# Shaping a minibinder against a hemerythrin-like protein

A tyrosine, its aromatic ring tipped with a hydroxyl, sits among leucines and charged side chains on a helical face of our target, a hemerythrin-like domain-containing protein from Planctomycetia.

The target's sequence: MSTLSSSKQTTIVNAAFLQEVKDSNYELWATLHELRELVETNETGDSCRKFVLSLEHLRDSLALEFSLEETYGYITGARVLRTDATGDAECTRRQHGALYLQLQEICEQAEEAEYRGTIARDLAELMEAYAAFDSSFLAHEALEARVIDASLGKSIEQFE

The starting minibinder, 82 residues long: MSFFEVLRQLFESGGLPEVLEILLDEFDELRDLYRSTDDPEAKETIAEAAIHVRAMIYLVFIEMAREEDGDGDDDDRFRRRR

Folding the sequences together gives this model.
């Protein structure tokens, strides 16, 4: 028998909790949509300040989302007999750190540009960096949705 | 005495600004450590800690804003942000 020794990680998901946290964090999703709209319109002027404020709010909302997911939605070190979904769960959980700090770095660059008075000049590069984060975050969310679905043993029929 | 026990005691004694200052200092240290660390496994652990600290900062900030609203009738505080 191939052993569980190759699976040095025993991570299980609380799929109901993961879904509940995502459904409850309205501010996260509203801020993501706002930032997406700001990047698509790419207007200058007062949108620079709104962009920075939205980045800061997203940073905080995402930290709360990931903190809750890691604390209550992913359980590591448990003895688990299921192997079909748990490997992807650990991979998905491990993406949180890099994603969060990618966003944090964009926030810090935006705050510094605001402080130096160069935000209007730097805005296009900052928005490009945000678009890259947004793409990575959407990919992460898609993977996490699959992990949740596999843990439930069902298709997405639970959502209608 | 653990770090979280100190924070809890400050929180219960009405020391939210002090809690916030401690957490902000901790976050800055984690961010700097993340930038100066090359080992991918260590960076991941530092980033996870930074996530939790930033989440606590956010929650303290929310609580401070709630306390500044005063002791008004709690019925008015059920309004949604929609």
């Amino acid at each position: 028998m191939s052993t569980l020794s190759s699976s040095k990680q025993t991570t299980i998901v609380n799929a109901a909790f993961l879904q509940e946290v995502k459904d409850s964090n309205y501010e996260l999703w509203a801020t993501l949509h706002e930032l997406r709209e700001l990047v698509e319109t790419n207007e200058t002027g007062d949108s620079c300040r709104k962009f920075v404020l939205s980045l800061e709010h997203l940073r905080d909302s995402l930290a709360l989302e990931f903190s809750l997911e890691e604390t209550y939605g992913y359980i590591t070190g448990a003895r688990v007999l299921r192997t079909d979904a748990t490997g992807d769960a650990e991979c998905t959980r491990r993406q949180h750190g890099a994603l969060y700090l990618q966003l944090q770095e964009i926030c810090e660059q935006a705050e510094e540009a605001e402080y130096r008075g160069t935000i209007a000049r730097d805005l296009a590069e900052l928005m490009e960096a945000y678009a890259a984060f947004d793409s990575s975050f959407l990919a992460h969310e898609a993977l996490e949705a699959r992990v949740i679905d596999a843990s439930l043993g069902k298709s997405i029929e639970q959502f209608e | 005495m653990s770090f979280f026990e100190v924070l809890r005691q400050l929180f219960e004694s009405g020391g939210l600004p002090e809690v916030l200052e401690i957490l902000l200092d901790e976050f800055d240290e984690l961010r700097d450590l993340y930038r100066s660390t090359d080992d991918p496994e260590a960076k991941e652990t530092i980033a996870e800690a930074a996530i939790h600290v930033r989440a606590m900062i956010y929650l303290v900030f929310i609580e401070m804003a709630r306390e500044e609203d005063g002791d008004g009738d709690d019925d008015d505080r059920f309004r949604r942000r929609r």

Every substitution is made in the binder, and each mutant is compared with the template, the best design so far. All structures and binding effects here are computed, and would take experiments to confirm.

## The hydrophobic contacts of helices 2 and 3

What happens with tyrosine in place of Phe27 and arginine in place of Tyr34 on helix 2, plus glutamate in place of Leu59 on helix 3? This mutant is predicted to bind far more weakly. In the template, Phe27 rests on the target's Tyr100 and Gln104, Tyr34 on its Leu101, and Leu59 on its Leu64. The mutant cannot be placed reliably. Putting charges against leucines is a plausible cause, though no single substitution can be blamed.

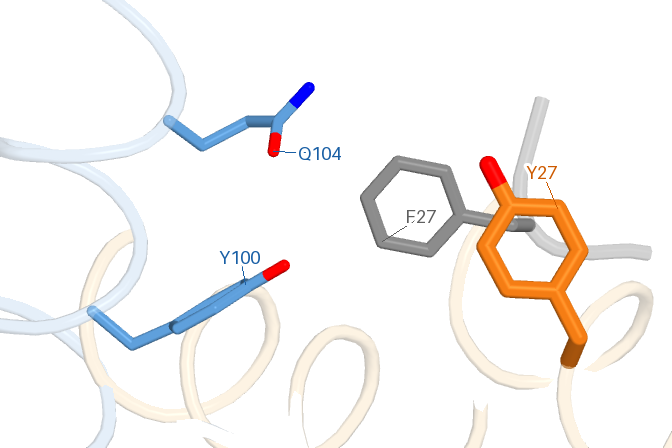
Tyrosine in place of Phe27 near the target's Tyr100 and Gln104, overlaid on the template's pose, with the old side chain gray, the new one orange and target residues blue. The close-ups each come from a single predicted structure, whose polar contacts are dashed; the discussion ignores those that don't recur across predictions.

And histidine in place of Tyr34, alone? It is predicted to boost binding, and this mutant becomes the template. The smaller ring still meets the target's Leu101, while the binder's Arg31 gains contact with the target's Leu101 and Gln104 and a salt bridge to its Glu105. Histidine may leave its neighbour room to settle.

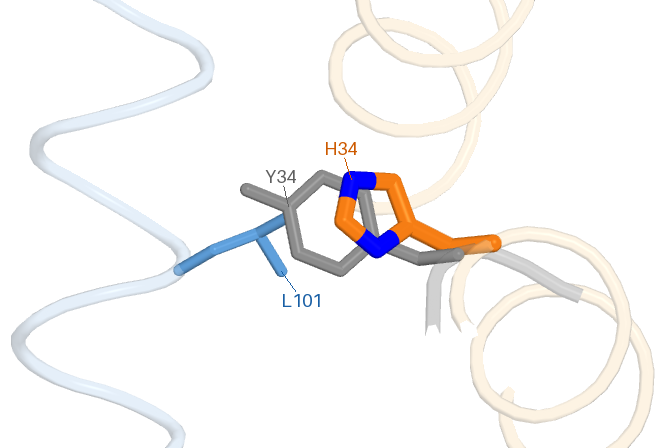
Histidine in place of Tyr34, beside the target's Leu101.

## Around the target's Asp60, and the binder's tail

What about glutamine in place of Arg54 and glycine in place of Tyr58 on helix 3, with valine in place of Asp75 in the tail loop? Together they are predicted to diminish binding sharply. The template's Arg54 forms a salt bridge with the target's Asp60, its Tyr58 lies against the same stretch of helix, and its Asp75 has no lasting partner. No dependable complex emerges to show which loss matters.

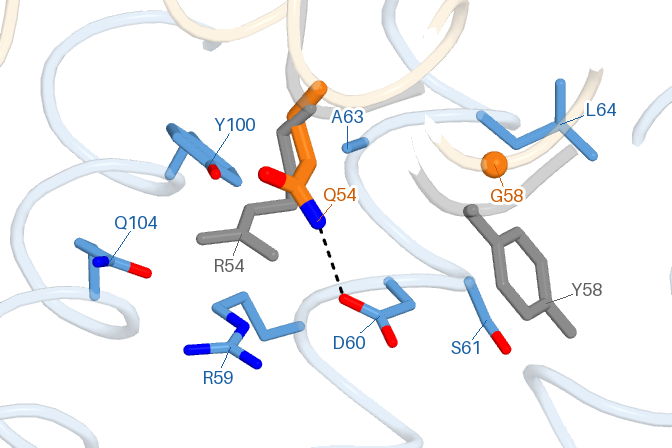
Glutamine in place of Arg54 and glycine in place of Tyr58, with target residues including Asp60, Leu64 and Tyr100.

How does glycine in place of Tyr58 fare by itself? Binding is again predicted to be much weaker. The tyrosine covers the target's His57, Asp60, Ser61 and Leu64, whereas glycine holds none of them, and Arg31 loses its recent gains too. The missing ring probably explains much of this, and glycine may also loosen the helix.

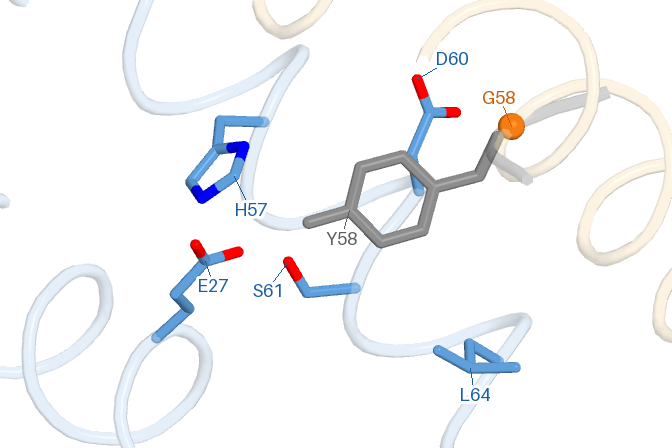
Glycine in place of Tyr58, opposite the target's His57, Asp60, Ser61 and Leu64.

What does arginine in place of Asp76 do in the tail? Predicted binding is essentially unchanged, so the template stays. Neither side chain engages the target steadily, which may be why even a charge reversal is tolerated.

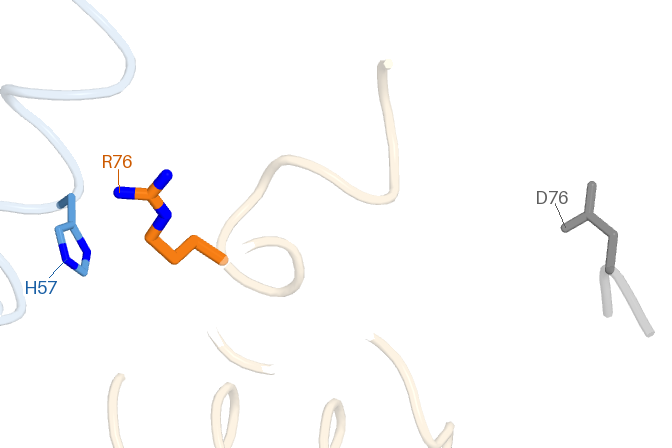
Arginine in place of Asp76, with the target's His57 drawn and the old binder overlaid on the new pose.

What if we put tyrosine in place of Phe3 on helix 1, with phenylalanine in place of Tyr58 and tryptophan in place of Leu59? The combination is predicted to diminish binding greatly. Phenylalanine keeps the contacts of Tyr58, and position 3 stays unengaged, but tryptophan loses the leucine's hold on the target's Leu64. Elsewhere, the binder's Phe4 reaches the target's Leu68, and Arg54 slips off the target's Arg59. An oversized residue at 59 is a reasonable suspect, although the other substitutions are not cleared.

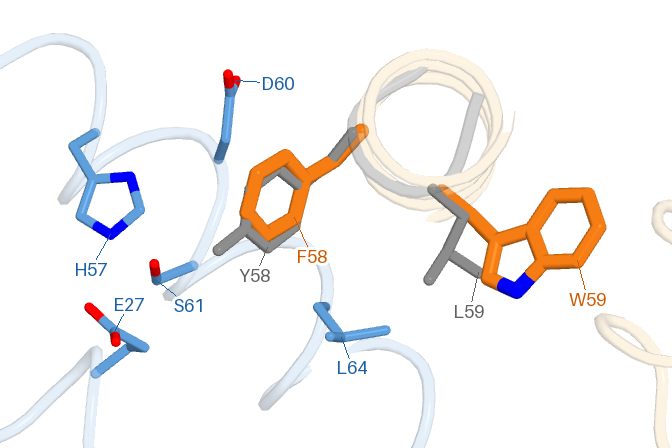
Phenylalanine in place of Tyr58 and tryptophan in place of Leu59, near the target's His57, Asp60, Ser61 and Leu64.

## Between the target's Arg59 and Tyr100

What does glutamine in place of Arg54 do on its own? The mutant is predicted to bind more weakly. Glutamine removes a positive charge from beside the target's Arg59 and hydrogen-bonds to its Asp60 and Tyr100. However, the salt bridge to Asp60 disappears, as do the added contacts of the binder's Arg31. The hydrogen bonds apparently do not repay those losses.

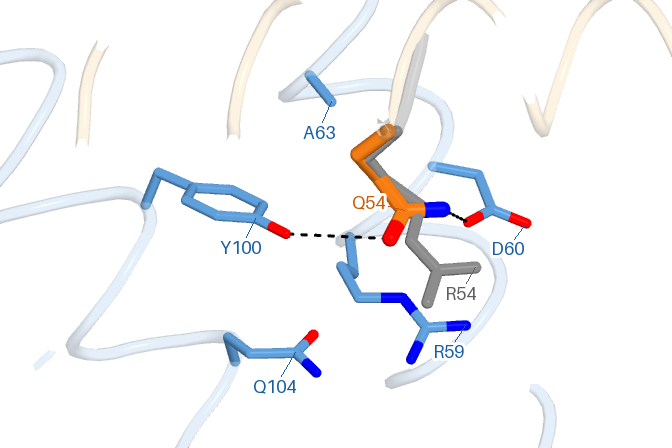
Glutamine in place of Arg54, among the target's Arg59, Asp60, Ala63 and Tyr100.

And if that glutamine comes with proline in place of Phe3 and lysine in place of Phe27? This mutant is predicted to bind more tightly, and all three substitutions enter the template. Gln54 makes the same hydrogen bonds and also leans on the target's Arg59. Pro3 grazes the target's Ser67 and Thr71, while neighbouring Phe4 settles against the target's Leu68 and Tyr72.

Yet Lys27 gives up the phenylalanine's packing and approaches the target's like-charged Arg59, and Arg31 again loses its added contacts. Since glutamine alone is unfavourable, proline, lysine or both presumably compensate, but the contacts do not settle how.

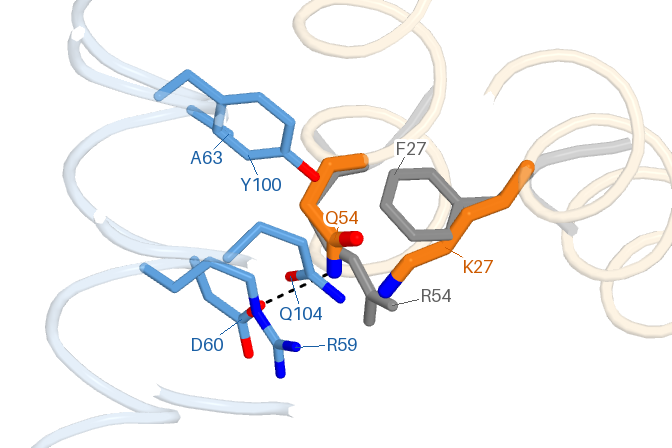
Glutamine in place of Arg54 and lysine in place of Phe27, with the target's Arg59, Asp60, Tyr100 and Gln104.

## The rim and the centre

What follows from alanine in place of Arg35 on helix 2 and aspartate in place of Glu44 on helix 3? Predicted binding holds about level, and neither is kept. Alanine drops a salt bridge to the target's Glu105, and the shorter aspartate only brushes the target's Arg94, with which glutamate pairs. These ion pairs may contribute little, as is common where water competes for the charges.

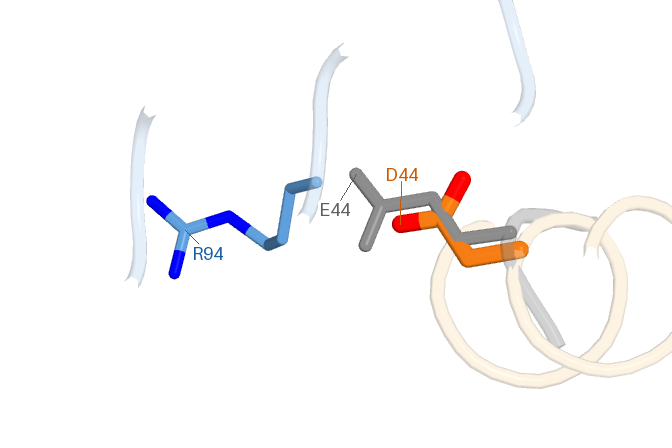
Aspartate in place of Glu44, beside the target's Arg94.

How about lysine in place of Pro3? The mutant is predicted to bind about as well, and proline stays. The light contact with the target's Ser67 and Thr71 goes, along with Phe4's packing against the target's Leu68 and Tyr72. That cautions us against crediting the earlier gain to Phe4 alone.

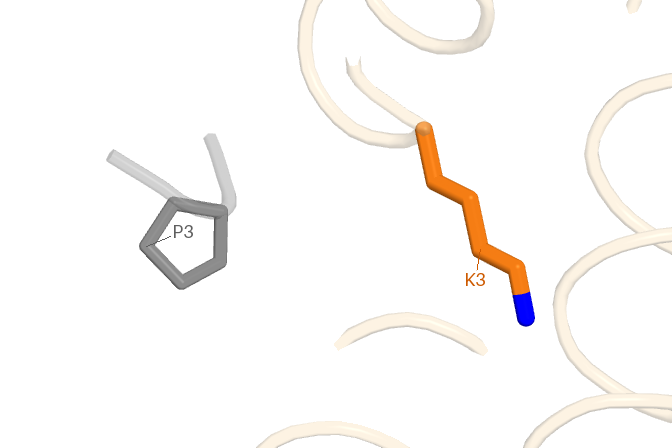
Lysine in place of Pro3, with the old binder overlaid on the new pose.

What happens at the centre with leucine in place of Gln54? It is predicted to diminish binding severely. Leucine still touches the target's Arg59, Ala63 and Tyr100, but cannot hydrogen-bond to its Asp60 or Tyr100. The binder's Lys27 no longer sits near that arginine, yet this brings no rescue. Both arginine and glutamine at 54 offer Asp60 a polar partner, so leucine probably leaves the carboxylate unsatisfied.

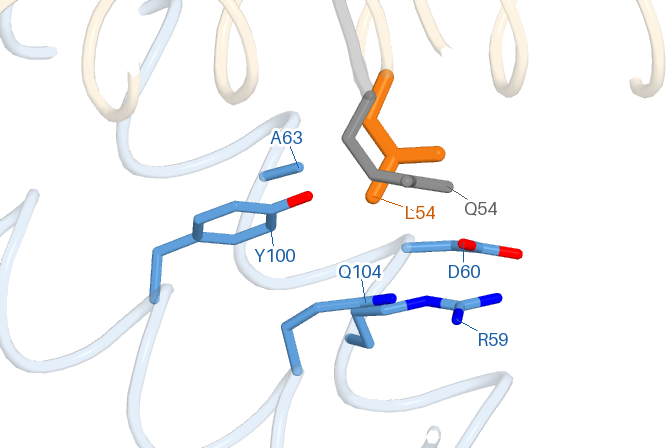
Leucine in place of Gln54, among the target's Arg59, Asp60, Ala63 and Tyr100.

What of aspartate in place of Glu44, leucine in place of Ala50 and glycine in place of Glu68, all on helix 3? Little change in binding is predicted, so the template stands. This time aspartate keeps the salt bridge to the target's Arg94, leucine meets the target's Tyr100 as alanine does, and position 68 remains unengaged. The binder's Lys27, Arg31 and Glu41 gain polar contacts without evident net benefit.

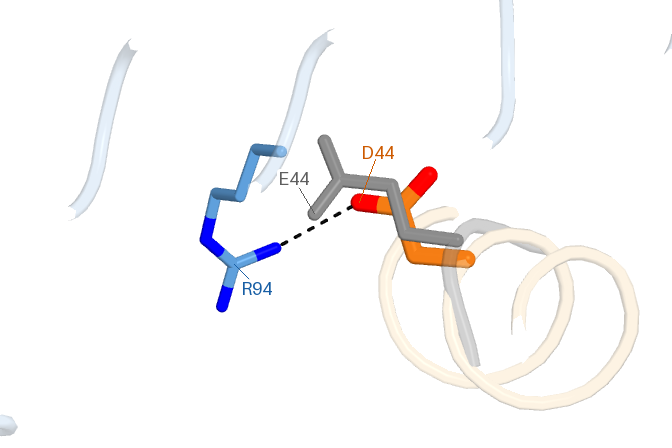
Aspartate in place of Glu44, facing the target's Arg94.

## Near the target's Glu70, Thr71 and Tyr72

Where do asparagine in place of Pro3 and isoleucine in place of Glu48, on helix 3, take us? Predicted binding scarcely moves, and neither is carried forward. Isoleucine replaces a repulsion from the target's Glu70 with packing, but forfeits a salt bridge to its Arg93, which the binder's Glu44 picks up. Asn3 finds no steady partner, and Phe4 leaves the target's Leu68. The gains and losses may simply cancel.

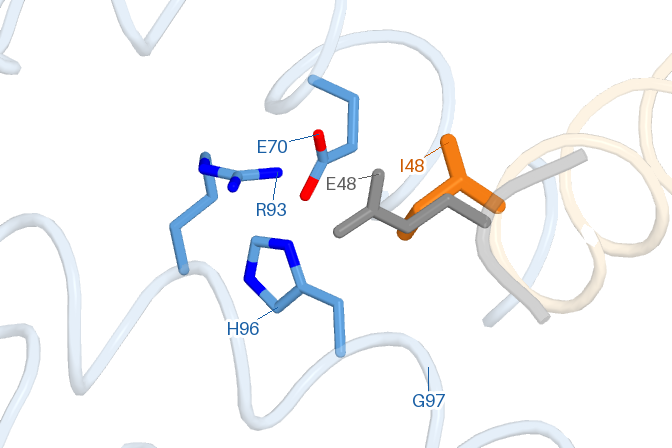
Isoleucine in place of Glu48, near the target's Glu70, Arg93, His96 and Gly97.

What about the terminal loops, with asparagine in place of Ser2 and glutamine in place of Asp73? The pair is predicted to boost binding, giving a new template. Serine only skims the target's Thr71 and Tyr72, whereas the longer asparagine rests on Thr71 and hydrogen-bonds to Tyr72. Position 73 has no steady contact before or after, so Asn2 is the likelier contributor, though it is not tested alone.

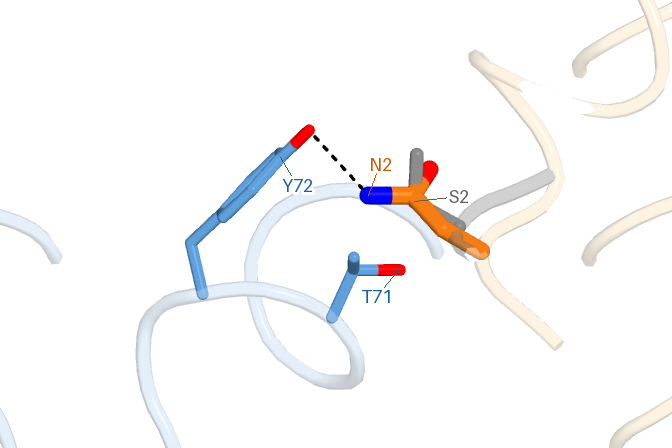
Asparagine in place of Ser2, beside the target's Thr71 and Tyr72.

## The middle of helix 3

What comes of tryptophan in place of Ala47, tyrosine in place of Glu48 and tryptophan in place of Gln54? This mutant is predicted to bind far more weakly. In the template, Ala47 fits against the target's Gly97 and Leu101, Glu48 pairs with its Arg93, and Gln54 bonds to its Asp60 and Tyr100. The mutant has no trustworthy bound arrangement, so crowding and lost polar contacts are only likely explanations.

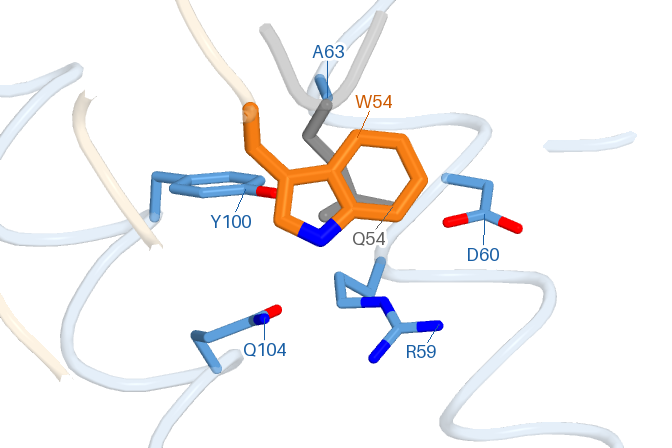
Tryptophan in place of Gln54, with the target's Arg59, Asp60, Ala63 and Tyr100.

## The whole interface

The best design carries Asn2, Pro3, Lys27, His34, Gln54 and Gln73. It is predicted to bind far more tightly than the start, through a confidently modelled interface.

Its sequence: MNPFEVLRQLFESGGLPEVLEILLDEKDELRDLHRSTDDPEAKETIAEAAIHVQAMIYLVFIEMAREEDGDGQDDDRFRRRR

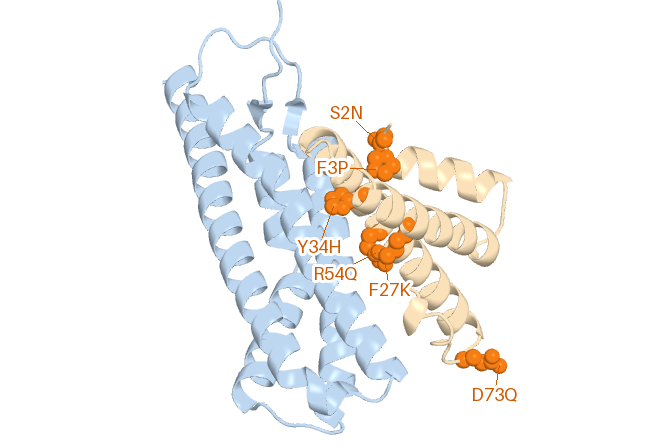
The final complex, with the target pale blue, the binder pale orange and side chains that differ from the start as orange spheres.

So what does this target want? The predictions favor a binder anchored by helix 3, with an aromatic ring at 58 and, less certainly, leucine at 59 over the target's Leu64. Small Ala47 fits closely, while Ile51, His52 and Ala55 make central contacts whose importance is untested. Position 54 needs a polar partner for the target's Asp60: arginine does better in the direct comparison, and glutamine serves alongside Pro3 and Lys27.

At the edges, the predictions favor histidine at 34 against the target's Leu101, and probably asparagine at 2 reaching its Tyr72. The rim salt bridges that were altered, and the charge at 76, appear negotiable. They disfavor glycine at 58 and leucine at 54, along with combinations that set charges against the target's leucines or load the contact face of helix 3 with bulky rings.